# Mutating a nanobody against a DUF6504 domain-containing protein

The target is a DUF6504 domain-containing protein from an Actinomycetota bacterium.

Target sequence: MRSQSNLTVITNNAGVPTEFKLGTKNFQVIKILEFWRARTNWWRTGITTERKIWRVAAKSAQQEIVIEICYDSELAQWQLIRKLAQ

Starting nanobody, numbered sequentially along its chain: QVQLVESGGGSVQAGGSLRLSCAASGTTSSIFATGWFRQAPGKEREGVAALYRSLDFSYYADSVKGRFTVSLDNAKNTVYLQMNSLKPEDTALYYCAANVYGFGRMSDPSAYDYWGQGTQVTVSA

The predicted pose of the binder on its target:
Amino acid sequence: MRSQSNLTVITNNAGVPTEFKLGTKNFQVIKILEFWRARTNWWRTGITTERKIWRVAAKSAQQEIVIEICYDSELAQWQLIRKLAQ
Amino acid sequence: QVQLVESGGGSVQAGGSLRLSCAASGTTSSIFATGWFRQAPGKEREGVAALYRSLDFSYYADSVKGRFTVSLDNAKNTVYLQMNSLKPEDTALYYCAANVYGFGRMSDPSAYDYWGQGTQVTVSA
Repeated sequence: MRSQSNLTVITNNAGVPTEFKLGTKNFQVIKILEFWRARTNWWRTGITTERKIWRVAAKSAQQEIVIEICYDSELAQWQLIRKLAQ
Repeated sequence: QVQLVESGGGSVQAGGSLRLSCAASGTTSSIFATGWFRQAPGKEREGVAALYRSLDFSYYADSVKGRFTVSLDNAKNTVYLQMNSLKPEDTALYYCAANVYGFGRMSDPSAYDYWGQGTQVTVSA
């Protein structure tokens, strides 16, 4: 489920990620590749919480990556799911 | 609640183009995304592309990026799959499907609630 630590993400007014920080590097989202929702019940019995998952291509000054990032609506936090390409 | 009907399949030579249609009826305003899938003989059904009704981007499988495009005609409740630069390996039975609630990957057939009956696309060398 959660891979590492909370992630700093900037979104537009529609909640679409546009920038994020990974380690010391700032990334600009250059393309949204996929978006989907997932559910989890682990936090509260009988309560379904929603995660919004974004697969994006993004760039920094040094590299381009494809990454999956998640907004957990219960925690109101962004999280890294996985990096796919560097 | 949602009914889907594909059309536009047929035979074409490699390098050619086809446009598939997915006409939706019923509670179509509730659709989160319309996906296109294909299944070749002896292979598993695979996701090809998906159109999100309210988002400004679309999902494409790597094998079709740059060749296939999805679009929506809201007035007709019809999603199109424009297939250009067709290759023999694109030969398959093509299905459209509706993901109503937005759960699951766009490429995952189990994420889709309603399915059409399929239309055959055959690409000859």

All structures and binding effects described here are computed rather than measured.

## Tyr101 to Ser and Met106 to Arg

With Tyr101 to Ser and Met106 to Arg, the binder is predicted to hold the target more firmly than the starting design does, and this variant becomes the baseline. Both CDR3 positions keep their backbone hydrogen bonds, 101 to target Arg37 and 106 to target Glu34. Arg106 lies against Glu34 as methionine did, and binder Phe103 now reaches target Glu50. A positive charge beside Glu34 may help, but neither mutation is tested alone.

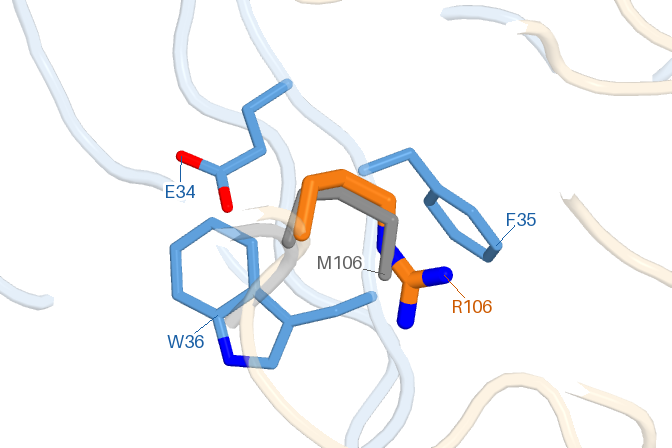
Met106 to Arg, with the old side chain in gray, the new one in orange, and target Glu34, Phe35 and Trp36 in blue. Here and below, any dashes link polar atoms that lie close in one sampled model; some don't hold up in repeat predictions, and the text doesn't count them.

## Gly102 to Ala

Gly102 to Ala, when placed in the baseline, unfavorably shifts predicted binding and is dropped. This CDR3 residue keeps its backbone-to-backbone hydrogen bond with target Arg37 and now also rests against that residue, while binder Phe57 gains contact with target Glu34. The added contacts do not explain the loss; perhaps the loop needs a conformation that glycine adopts more easily.

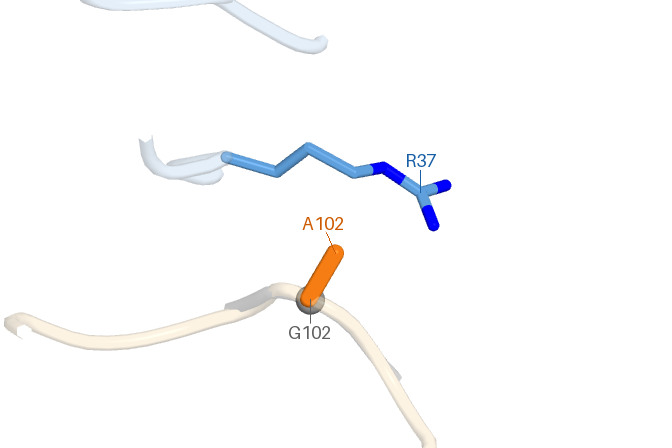
Gly102 to Ala beside target Arg37.

## Phe103 to Gly and Arg105 to Tyr

The variant combining Phe103 to Gly and Arg105 to Tyr shows greatly reduced predicted binding, with no reliable placement on the target. In the baseline CDR3, Phe103 covers target Arg37, Ala38, Arg39 and Glu50, while Arg105 lies against target Trp36 and forms a salt bridge with Glu34. Losing either the ring or the charge could be responsible, and both original residues stay.

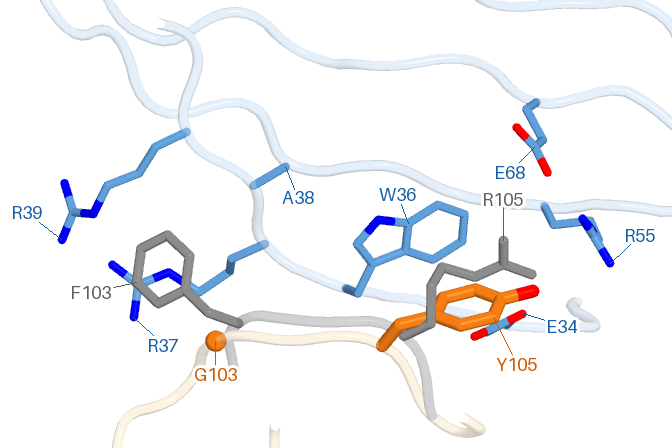
Phe103 to Gly and Arg105 to Tyr, overlaid on the baseline pose near target Glu34, Trp36, Arg37 and Arg39.

## Tyr59 to Gln

With Tyr59 to Gln in CDR2, the binder is expected to hold the target less firmly, so tyrosine stays. Glutamine still touches target Glu34, but its neighbors rearrange. Binder Phe57 trades target Phe35 and Trp54 for Glu34, binder Leu55 picks up Trp54, and binder Arg106 loses its packing against Glu34. The tyrosine ring may therefore help organize the surrounding interface.

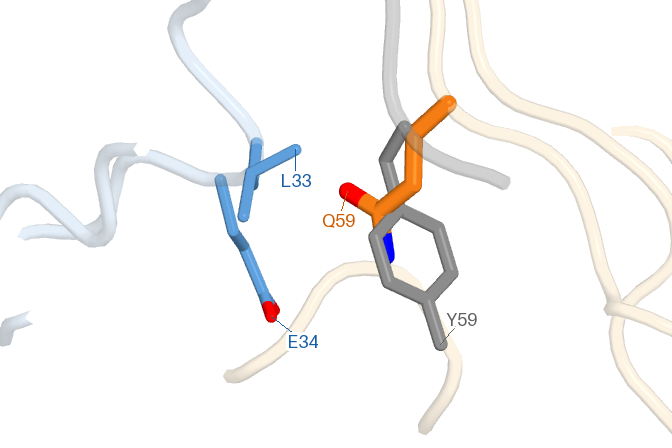
Tyr59 to Gln beside target Leu33 and Glu34.

## Ser30 to Lys

Ser30 to Lys, when placed in the baseline, leaves predicted binding about where it was and is not carried forward. Neither side chain at this CDR1 position makes a lasting contact with the target, which probably explains why the added length and charge matter little.

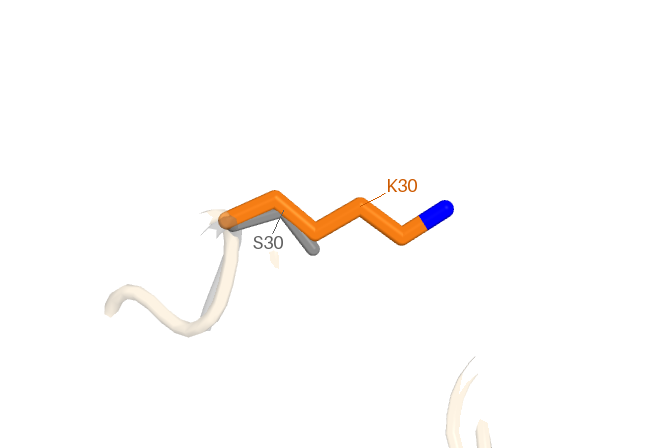
Ser30 to Lys, with no target residue near enough to be drawn.

## Phe32 to Leu and Phe57 to Trp

The variant with Phe32 to Leu and Phe57 to Trp shows much weaker computed binding and is discarded. Its position on the target is uncertain. In the baseline, Phe32 in CDR1 and Phe57 in CDR2 both meet target Phe35, and Phe57 also touches target Ile32 and Trp54. Both replacements are hydrophobic, suggesting that shape matters at one or both positions.

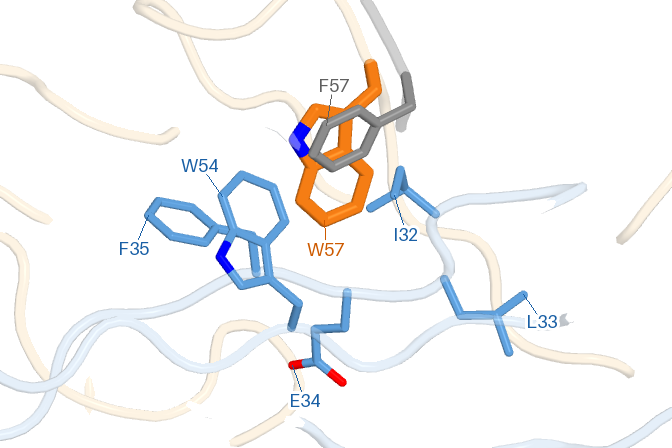
Phe57 to Trp among target Ile32, Phe35 and Trp54.

## Gly102 to Ser and Gly104 to Ala

With Gly102 to Ser and Gly104 to Ala, the binder is predicted to hold the target far less firmly, and no dependable complex emerges. Both baseline glycines hydrogen-bond through their backbones to the backbone of target Arg37. Side chains here may crowd that close pairing or bend CDR3 away from it. The glycines are kept.

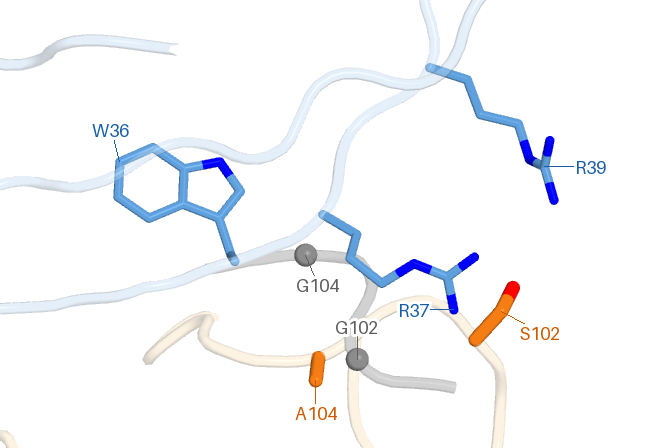
Gly102 to Ser and Gly104 to Ala, overlaid on the baseline pose beside target Trp36, Arg37 and Arg39.

## Phe57 to Ile and Phe103 to Arg

Placing Phe57 to Ile and Phe103 to Arg in the baseline shifts modelled binding sharply for the worse, and neither is kept. The new contacts cannot be assigned with confidence. Isoleucine removes the ring that meets target Ile32, Phe35 and Trp54, while arginine at 103 would bring positive charge toward target Arg37 and Arg39. Poorer packing, repulsion or both could contribute.

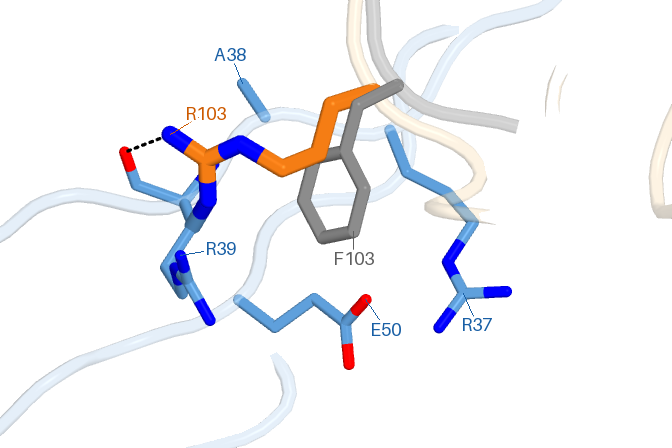
Phe103 to Arg near target Arg37, Ala38, Arg39 and Glu50.

## Ser58 to Thr and Asn99 to Asp

The variant carrying Ser58 to Thr and Asn99 to Asp shows greatly reduced predicted binding and is set aside, without a trustworthy bound structure. The baseline contacts do not explain this: Ser58 in CDR2 only grazes target Ile32 and Leu33, and Asn99 in CDR3 has no consistent partner on the target. An effect on loop shape is possible.

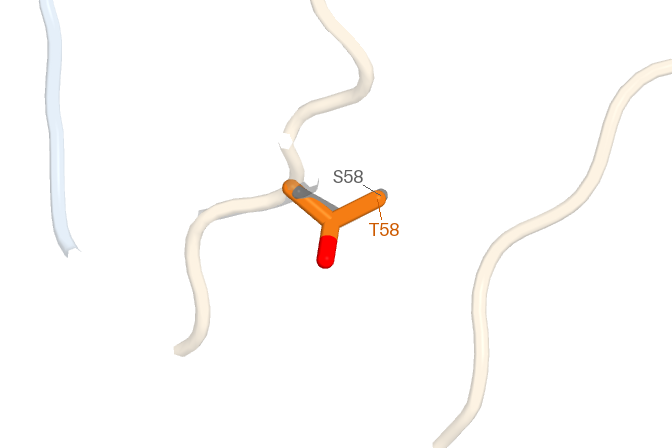
Ser58 to Thr overlaid on the baseline pose, with no target residue close enough to be drawn.

## Arg105 to Glu

With Arg105 to Glu, the binder is expected to hold the target much less firmly, and its placement becomes unreliable. The baseline arginine lies against target Trp36 and pairs with Glu34, despite the nearby positive charge of target Arg55. Glutamate might complement Arg55, but it would repel Glu34. The result suggests that the Glu34 pairing and Trp36 packing matter more, and arginine stays.

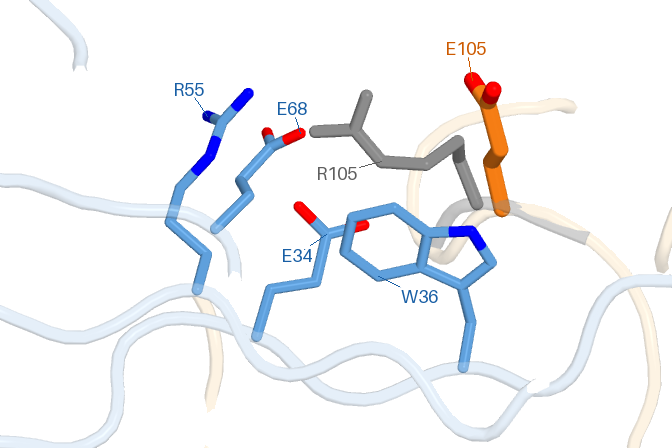
Arg105 to Glu, overlaid on the baseline pose near target Glu34, Trp36, Arg55 and Glu68.

## Tyr52 to Arg

Tyr52 to Arg, when placed in the baseline, shifts predicted binding very unfavorably and is rejected. This CDR2 tyrosine both rests against target Phe35 and hydrogen-bonds to its backbone, whereas the variant has no well-defined binding mode. Arginine can donate hydrogen bonds, but its flexible, charged side chain is probably a poor substitute for a ring on this aromatic surface.

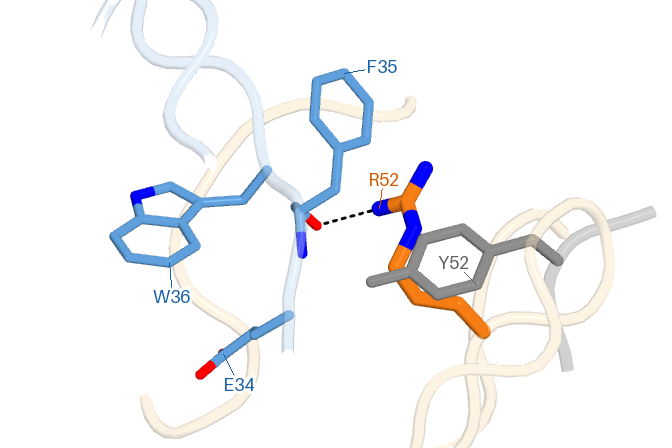
Tyr52 to Arg beside target Glu34, Phe35 and Trp36.

## Leu55 to Tyr

The Leu55 to Tyr variant shows improved predicted binding and becomes the baseline, retaining Ser101 and Arg106. Leucine at this CDR2 position touches target Phe35. Tyrosine keeps that contact and extends to target Val16, which binder Phe57 now reaches too. The larger side chain appears to widen the hydrophobic interface from the target's strand onto a neighboring loop.

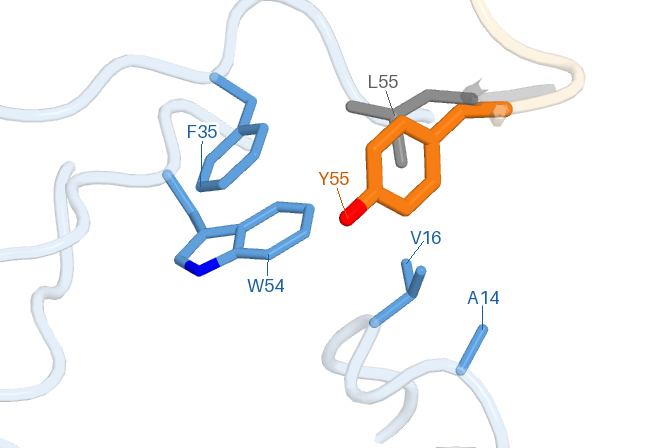
Leu55 to Tyr among target Ala14, Val16, Phe35 and Trp54.

## Phe57 to Val and Gly104 to Phe

With Phe57 to Val and Gly104 to Phe, the binder is predicted to hold the target far less firmly, and the baseline stands. No convincing complex is found. Valine is probably too short to span target Val16, Ile32, Phe35 and Trp54 as Phe57 does, and a ring at 104 could obstruct backbone pairing with target Arg37. The two effects cannot be separated.

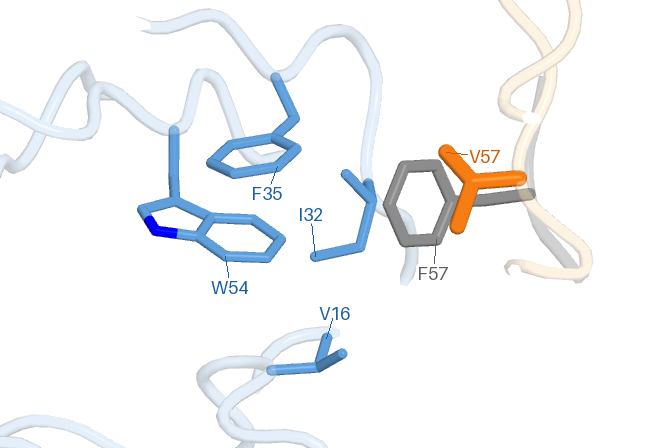
Phe57 to Val, overlaid on the baseline pose among target Val16, Ile32, Phe35 and Trp54.

## Phe103 to Tyr

Phe103 to Tyr, when placed in the baseline, leaves computed binding essentially where it was, so phenylalanine stays. The ring still covers target Arg37, Ala38 and Arg39, while a hydrogen bond to target Glu50 replaces simple packing there. The new bond may only repay the cost of taking water away from the polar groups.

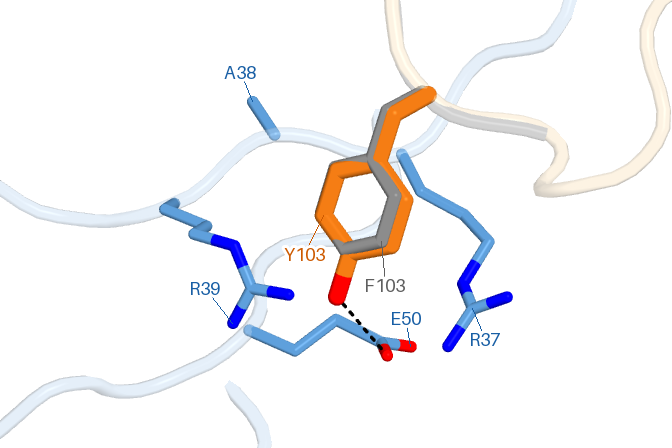
Phe103 to Tyr beside target Arg37, Ala38, Arg39 and Glu50.

## Phe32 to Glu and Tyr55 to Phe

The variant with Phe32 to Glu and Tyr55 to Phe shows sharply reduced predicted binding, lacks a reliable bound structure and is dropped. Position 55 loses only the hydroxyl from the ring that meets target Val16 and Phe35. Position 32 exchanges a ring against Phe35 for a charge, which seems the likelier cause, although the pair does not isolate it.

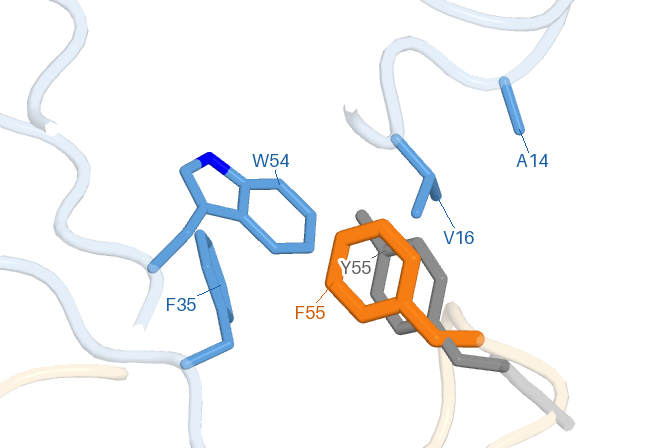
Tyr55 to Phe near target Ala14, Val16, Phe35 and Trp54.

## Gly104 to Thr and Arg105 to His

With Gly104 to Thr and Arg105 to His, the modelled binder holds the target much less firmly and cannot be positioned with confidence. Branched threonine may disturb the backbone bond that glycine makes with target Arg37. Histidine, shorter than arginine and mostly neutral, is unlikely to preserve the salt bridge to target Glu34. Neither mutation is retained.

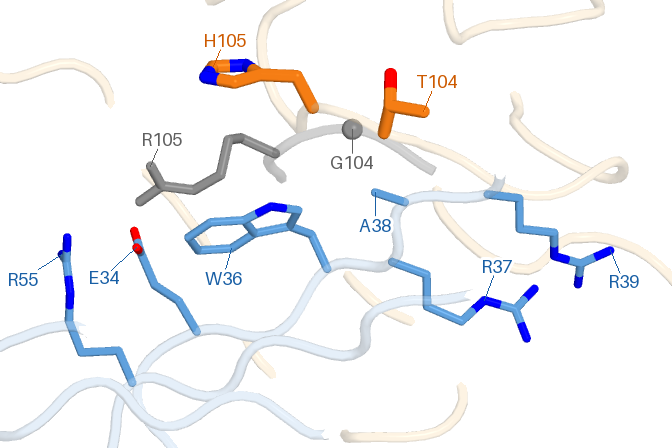
Gly104 to Thr and Arg105 to His near target Glu34, Trp36, Arg37 and Arg55.

## Phe103 to Glu and Arg105 to Asp

Placing Phe103 to Glu and Arg105 to Asp in the baseline causes a large unfavorable shift in predicted binding, and the pair is discarded. Its bound geometry is unresolved. Acids might seem suited to target Arg37, Arg39 and Arg55, but these mutations remove the ring covering the first two and reverse the charge facing target Glu34. Those costs apparently outweigh any attraction.

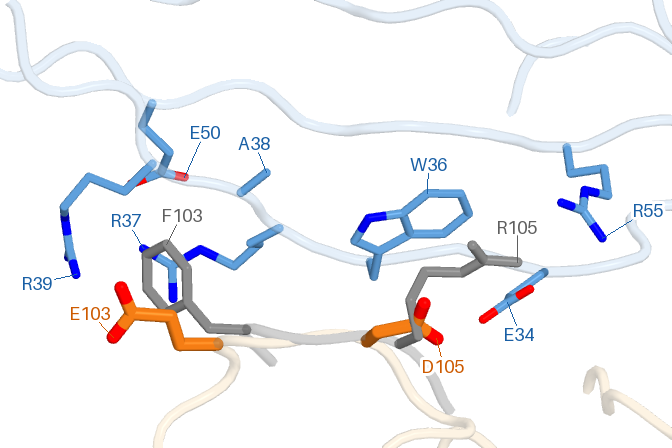
Phe103 to Glu and Arg105 to Asp, overlaid on the baseline pose near target Glu34, Arg37, Arg39 and Arg55.

## Tyr59 to Thr and Phe103 to Leu

The variant combining Tyr59 to Thr and Phe103 to Leu shows greatly reduced predicted binding and is not adopted. Position 59 leaves target Glu34 for Ile32 and Leu33. Leucine at 103 keeps target Arg37, Ala38 and Arg39 but loses Glu50, while binder Phe32 gains contact with Arg37. The smaller side chains still reach the target, but one or both may fit it less well than a ring.

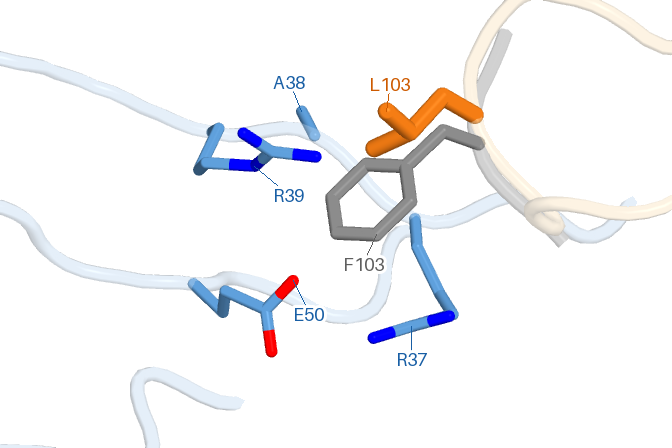
Phe103 to Leu beside target Arg37, Ala38, Arg39 and Glu50.

## Tyr59 to Arg and Ser107 to Asp

With Tyr59 to Arg and Ser107 to Asp, the binder is expected to hold the target far less firmly, and the baseline is unchanged. There is no dependable model of this complex. In the baseline, Tyr59 rests against target Glu34, which Ser107 in CDR3 only brushes. Arginine could pair with that glutamate, but losing the ring or adding an acid nearby may cost more.

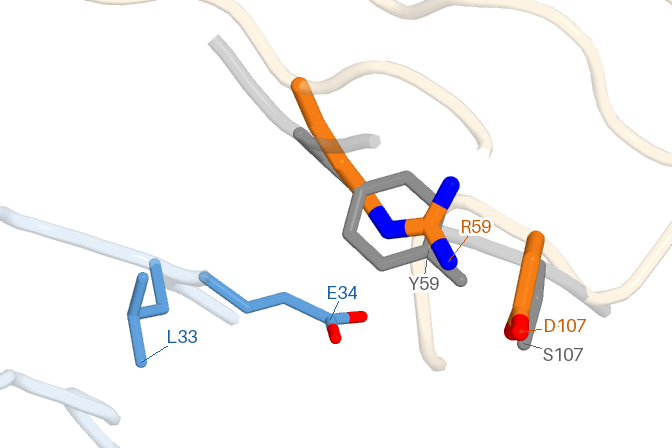
Tyr59 to Arg and Ser107 to Asp near target Leu33 and Glu34.

## The resulting design and what the target wants

The best design carries Leu55 to Tyr, Tyr101 to Ser and Met106 to Arg. Its predicted binding is far better than that of the starting nanobody, and its interface is modelled with confidence.

Final sequence: QVQLVESGGGSVQAGGSLRLSCAASGTTSSIFATGWFRQAPGKEREGVAALYRSYDFSYYADSVKGRFTVSLDNAKNTVYLQMNSLKPEDTALYYCAANVSGFGRRSDPSAYDYWGQGTQVTVSA

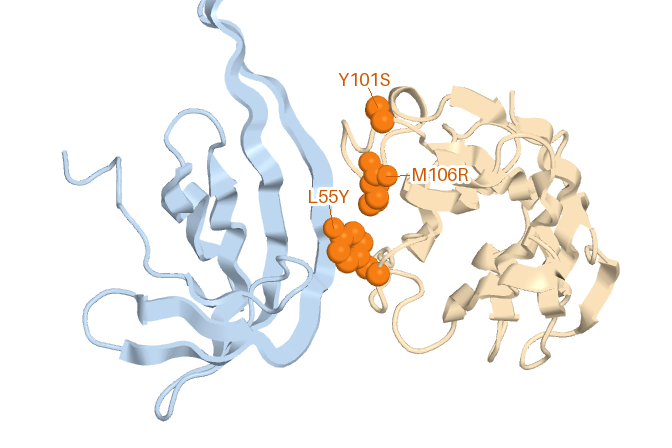
The whole final complex, with the target in pale blue, the binder in pale orange and the side chains that differ from the start as orange spheres.

The predictions favor an aromatic cluster around target Phe35, built from binder Phe32, Tyr52, Tyr55 and Phe57. Tyr52 adds a hydrogen bond to the target backbone, and tyrosine at 55 extends the cluster to target Val16. Along target Arg37 they favor glycines at binder positions 102 and 104 for backbone pairing, with phenylalanine or tyrosine between them at 103.

Around target Glu34, the predictions favor binder Tyr59 for packing and Arg105 for a salt bridge. Binder Ser101 and Arg106, which make backbone hydrogen bonds with the target, are supported only as a pair.

Single mutations argue against alanine at binder position 102, glutamate at 105, arginine at 52 and glutamine at 59. The paired mutations suggest, less directly, avoiding bulk at 104, replacement of Phe32 or Phe57, and loss of the ring at 103. Even positions with little target contact call for care: lysine at 30 is tolerated, but changing Ser58 and Asn99 together greatly weakens predicted binding.